The target was a Corynebacterium protein containing a methylated-DNA-[protein]-cysteine S-methyltransferase DNA binding domain. Its binding site combined helices and loops, with nonpolar side chains lying among charged ones.

Target sequence: MSESPLVKRVLAVVAVIPPGNVTSYGEVAKVAGCGARNVGTVLKRHGAGTAWWRVVRADGTSHDPVRAADYWDREAIAHAGGRVKMHEHGIDTRELQELME

The binder was a nanobody of 123 residues, numbered sequentially rather than by an antibody scheme.

Starting sequence: DVQLVESGGGLVQPGGSLRLSCAASGFTISTVHVGWFRQAPGKEREFIGGIVGDNGKTYYAVSVKGRFTISRDNSKNTLYLQMNSLRPEDTAVYYCAAELYGLEEEGPPVFYWGQGTLVTVSS

All structures and binding effects described here were computed, not measured. Each design was made from, and compared with, the best one so far, called the reference. The starting nanobody, which reached the target through its three CDR loops and its framework, was the first reference.

Once F111L was introduced into CDR3, the predicted interaction strengthened greatly. Leucine lay against target P19 and E75, as phenylalanine had, while binder W113 lost contact with target A76. The smaller side chain may have fitted better, although the contacts alone did not explain the gain. This design became the reference.

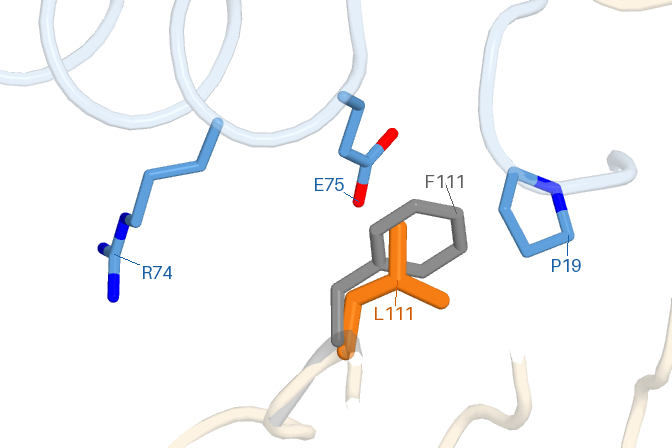
F111L beside target P19, R74 and E75, with the old side chain gray, the new one orange and target residues blue. Each close-up shows one of several predicted models, with close polar atoms joined by dashes; only those that persist from model to model count as bonds in the text.

Predicted binding by the K57W variant trailed far behind that of the reference. The CDR2 lysine had rested on target L99, but with tryptophan the complex could not be modelled reliably, leaving the cause uncertain. Lysine was retained.

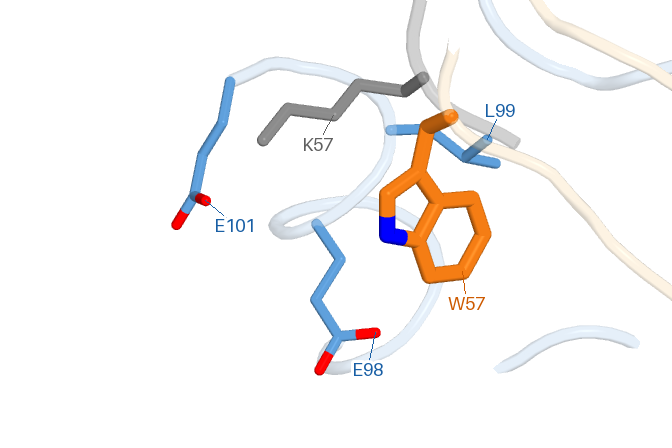
K57W beside target E98, L99 and E101.

The P109I variant badly underperformed the reference in computed binding. Isoleucine kept this CDR3 position's contacts with target T50, A51 and W53, but neighboring binder P108 lost target W53 and Y71. Proline restricts the backbone, so P109 may have positioned its neighbor, and it was kept.

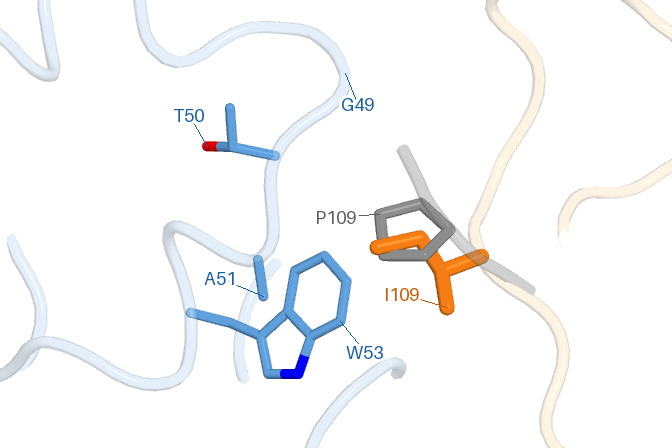
P109I beside target T50, A51 and W53.

According to the structural model, Y59N decreased binding. The CDR2 tyrosine had covered target P18 and L99, whereas the shorter asparagine only grazed these and N21. A new contact between binder F37 and target P19 apparently did not compensate, and tyrosine stayed.

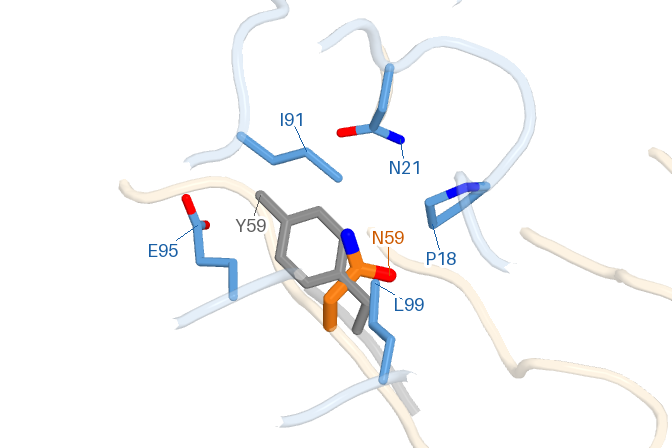
Y59N beside target P18, N21 and L99.

For T58F/L111Y, binding was expected to be much weaker than the reference's. Binder T58, in CDR2, had made no consistent target contact, while L111 had touched target P19 and E75. The variant yielded no trustworthy binding arrangement, and neither substitution could be blamed individually. Both were dropped.

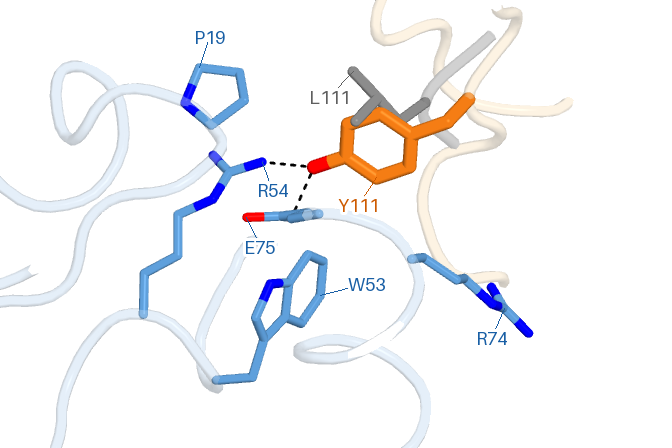
L111Y beside target P19, W53, R54 and E75.

With E106G in CDR3, the modelled interaction strengthened. Glutamate and glycine alike only brushed target A48 and G49, so direct contacts offered no explanation. Removing a charge or freeing the backbone might have helped. The reference now carried E106G/F111L.

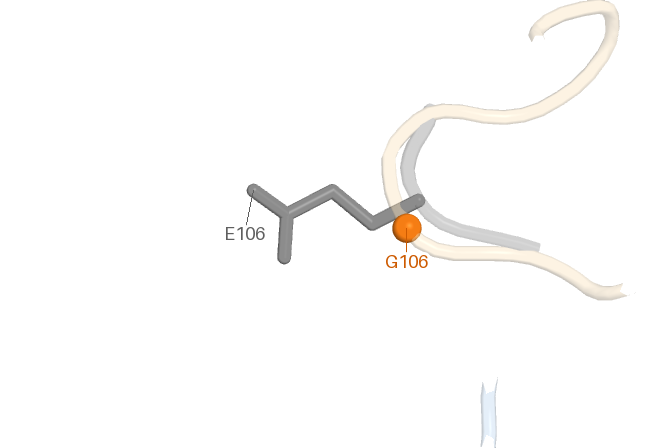
E106G, with no target residue near enough to be drawn.

Computed binding by Y59G/G106P fell far short of the reference's. In that reference, binder Y59 lay against target P18, I91 and E95 and hydrogen-bonded to E95, while binder G106 skimmed the surface. The substitutions removed a ring and stiffened a loop at once, and no reliable complex emerged. Their effects could not be separated, and neither was kept.

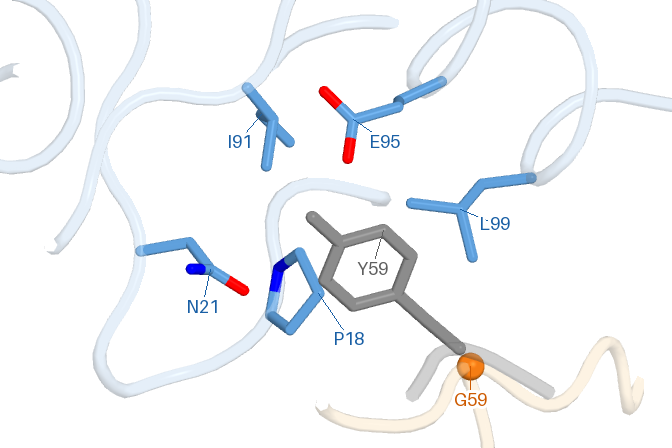
Y59G beside target P18, I91 and E95.

The Y59R/P109V variant greatly underperformed the reference in predicted binding. Arginine touched target P18, I91 and L99, hydrogen-bonded to N21 and formed a salt bridge with E95. Valine, however, kept only target W53, losing T50 and A51. Attractive new polar contacts thus did not guarantee a better design, and the pair was rejected.

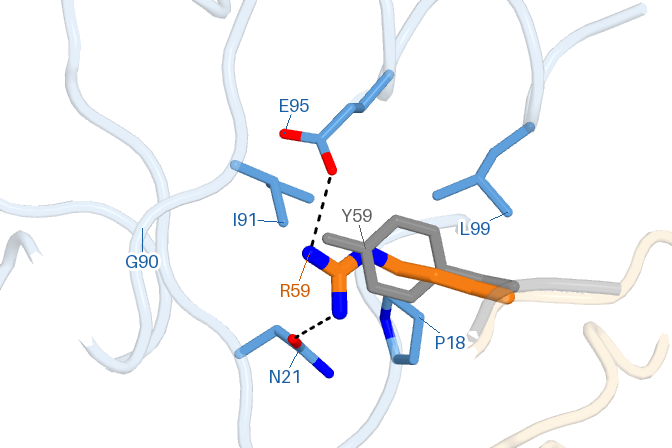
Y59R beside target P18, N21, I91, E95 and L99.

In the model, H33W/V52I increased binding. In CDR1, histidine had touched target V16 and P19 and hydrogen-bonded to the A15 backbone; tryptophan instead lay against P18 and P19. In CDR2, isoleucine kept target V16 and also reached L99. Better nonpolar packing plausibly outweighed the loss of hydrogen bonds, including one from binder W113 to the target R74 backbone. Both substitutions entered the reference, sharing the credit.

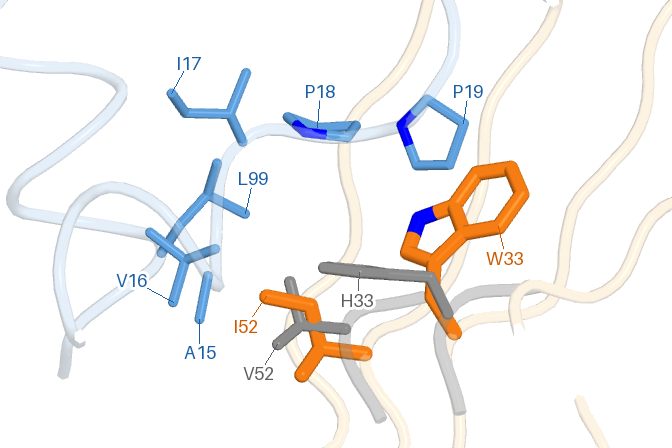
H33W/V52I beside target A15, V16, P18, P19 and L99.

For G106Y/P109W, expected binding was far weaker than the reference's. Binder Y106 gained a backbone hydrogen bond to target Y71, but tryptophan scarcely reached target A51, where proline had fitted against T50, A51 and W53. Binder P108 also exchanged target Y71 for G49. The loop appeared to have been displaced, and the pair was discarded.

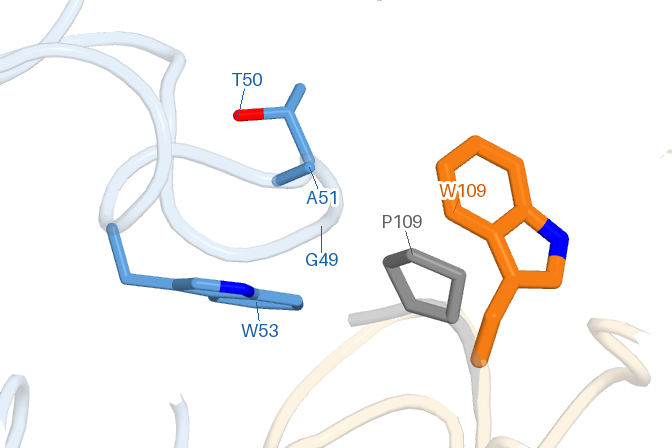
P109W beside target T50, A51 and W53.

Once E99Y was introduced into CDR3, the predicted interaction weakened sharply. Glutamate had formed a salt bridge with target R54, despite lying near the like-charged E75. Tyrosine touched target P19, W53 and R54 and hydrogen-bonded to R54, but binder P109 lost its contacts with target T50, A51 and W53. The missing charge pair and disturbed packing probably both mattered, and glutamate remained.

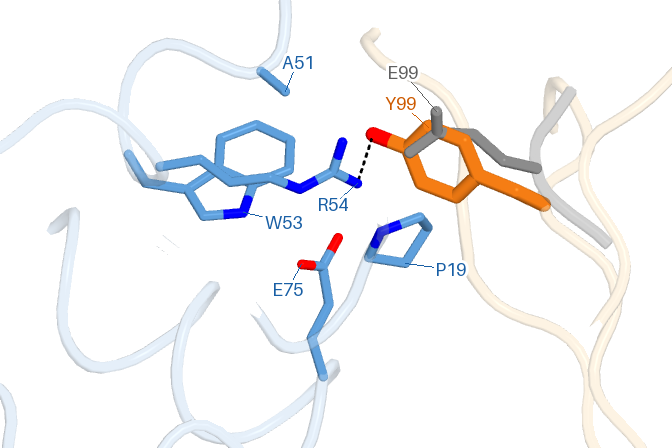
E99Y beside target P19, W53, R54 and E75.

Modelled binding by K57F lagged far behind that of the reference. Lysine had lain along target L99 and E101, whereas phenylalanine met E98 and L99. Binder I52 lost target V16 and L99, and binder N55 lost its hydrogen bond to the target L99 backbone. A rigid ring seemed to unsettle CDR2, which could also explain K57W, so the flexible lysine stayed.

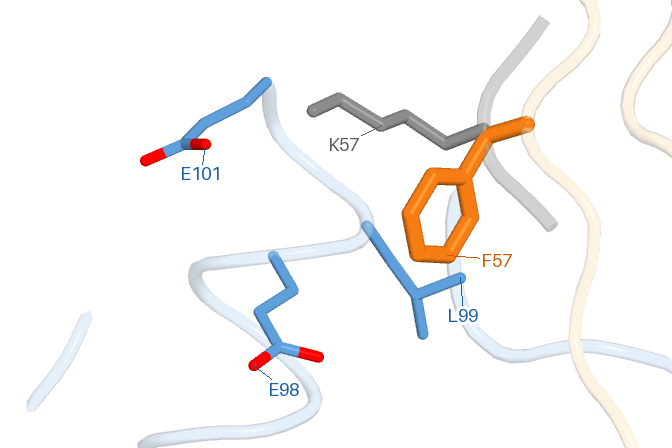
K57F beside target E98, L99 and E101.

The L111H variant's computed binding was far poorer than the reference's. Histidine still touched target P19 and E75, so lost partners did not explain the drop. Leucine, which was kept, had now outranked both phenylalanine and histidine, suggesting that an aliphatic chain suited this spot better than a ring.

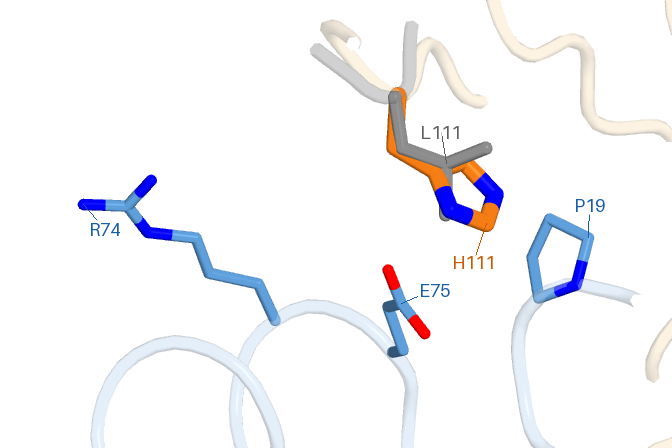
L111H beside target P19, R74 and E75.

According to the model, W33F/P108D decreased binding. Phenylalanine retained target P18 and P19. In CDR3, aspartate kept target W53 and Y71, adding a salt bridge with R67 and hydrogen bonds to Y71 and the G49 backbone. This design alone could not show which substitution was costly, and neither was adopted.

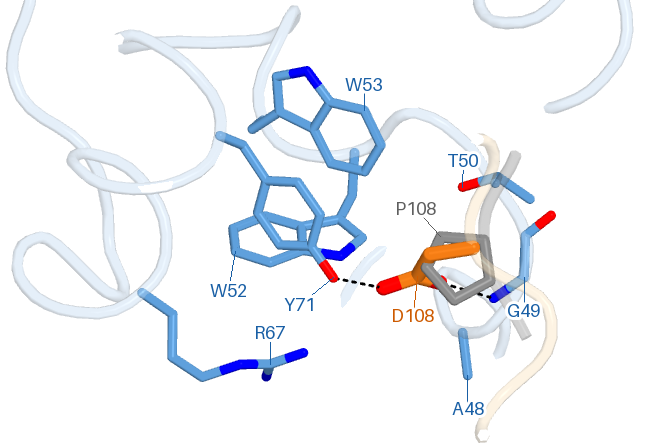
P108D beside target G49, W53, R67 and Y71.

For Y101I, binding was expected to be on par with the reference's. The CDR3 tyrosine had only grazed target A15 and G49, and isoleucine made no consistent contact, as might be expected of a peripheral position. The reference was unchanged.

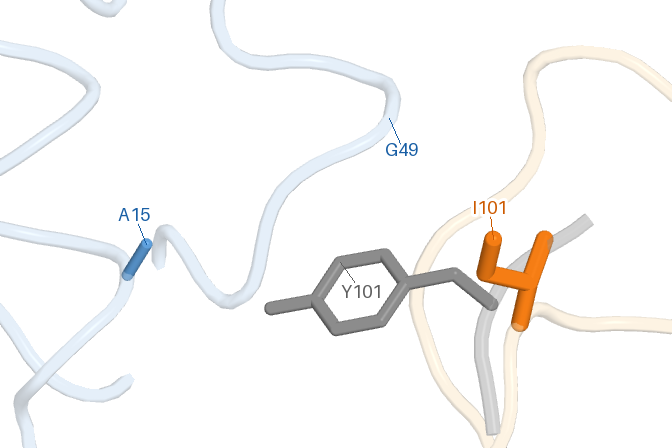
Y101I beside target A15 and G49.

When W33F was introduced alone, the predicted interaction weakened. Both rings touched target P18 and P19, but the broader tryptophan presumably covered them better, and it was retained. This substitution could by itself have accounted for the decline of W33F/P108D.

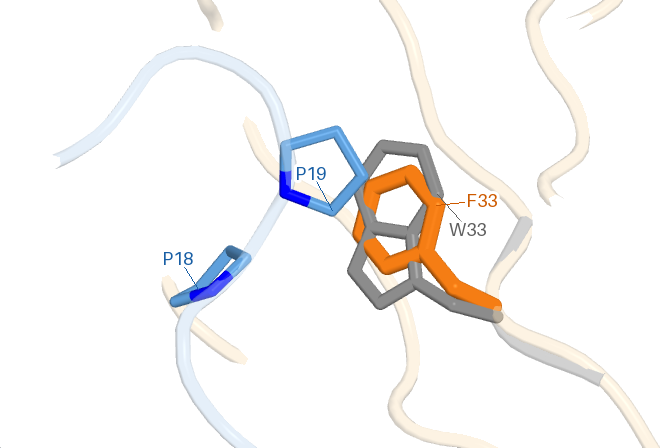
W33F beside target P18 and P19.

Computed binding by the I52L variant resembled that of the reference. Leucine reached target V16 and L99 just as isoleucine did, suggesting that the position of the branch mattered little. Isoleucine stayed.

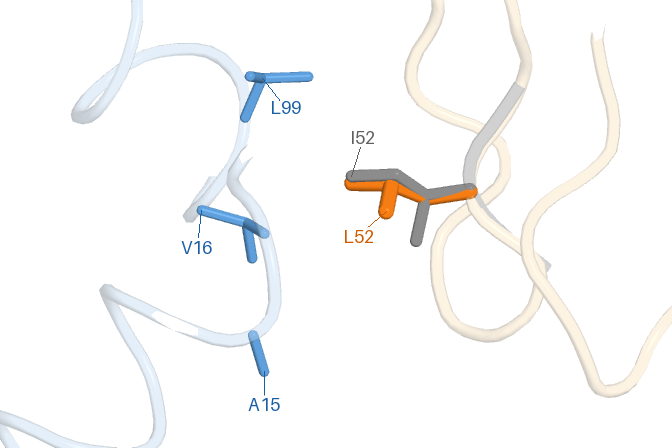
I52L beside target A15, V16 and L99.

The I52L/P108D variant paralleled the reference in predicted binding. Leucine kept the same partners, while aspartate formed a salt bridge with target R67 and hydrogen bonds to target W52, Y71 and the G49 backbone. Since I52L alone had been roughly neutral, P108D appeared to be so too. The costs of shedding water and losing proline's rigidity may have offset the new bonds. The pair was not carried forward.

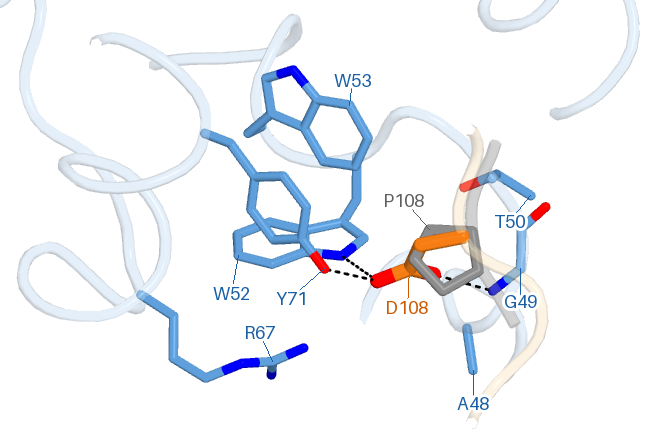
P108D beside target G49, W52, R67 and Y71.

In the structural model, P109L decreased binding. Leucine preserved contact with target T50, A51 and W53, and binder Y101 gained a hydrogen bond to the target G49 backbone, but binder P108 again lost target W53 and Y71. The penalty was smaller than with isoleucine, yet pointed to the same loop-shaping role for proline, which remained.

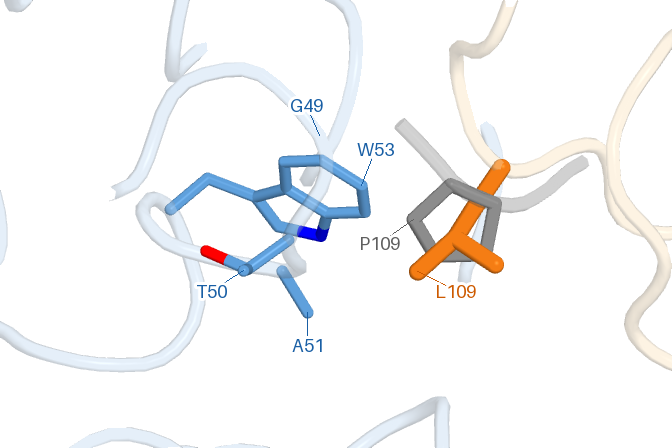
P109L beside target G49, T50, A51 and W53.

The best design overall was H33W/V52I/E106G/F111L. Its interface was modelled with confidence, and its predicted binding was far better than the starting nanobody's.

Final sequence: DVQLVESGGGLVQPGGSLRLSCAASGFTISTVWVGWFRQAPGKEREFIGGIIGDNGKTYYAVSVKGRFTISRDNSKNTLYLQMNSLRPEDTAVYYCAAELYGLEEGGPPVLYWGQGTLVTVSS

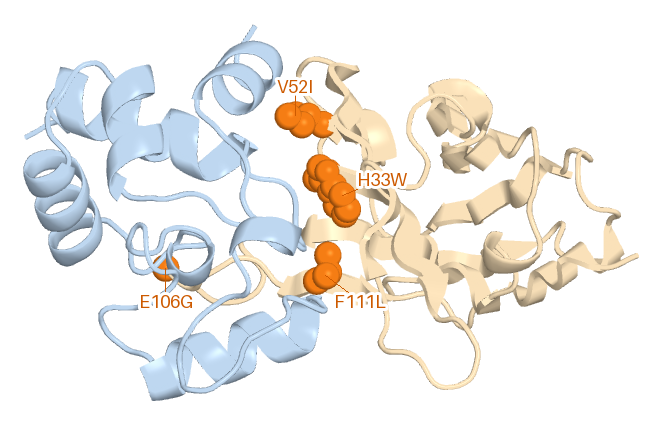
The final complex, with the target pale blue, the binder pale orange and side chains that differ from the start as orange spheres.

Taken together, the predictions favored a binder that enclosed target P18 and P19 in nonpolar side chains. Tryptophan at binder position 33 covered both, tyrosine at 59 met P18, and leucine at 111 met P19, with framework F37 and F47 alongside. Around target L99, they favored isoleucine or leucine at binder position 52 and lysine at 57, with the hydrogen bond from binder N55 intact. In CDR3, they favored glutamate at 99 to pair with target R54, proline at 109 against target T50, A51 and W53, and glycine over glutamate at 106. Binder positions 101 and 108 appeared to tolerate the replacements tried.

The predictions disfavored aromatic rings at binder positions 57, 99 and 111, smaller side chains at 33 and 59, and every design that replaced P109. Extra hydrogen bonds or salt bridges brought no reliable predicted gain, least of all when the packing around binder P109 was lost.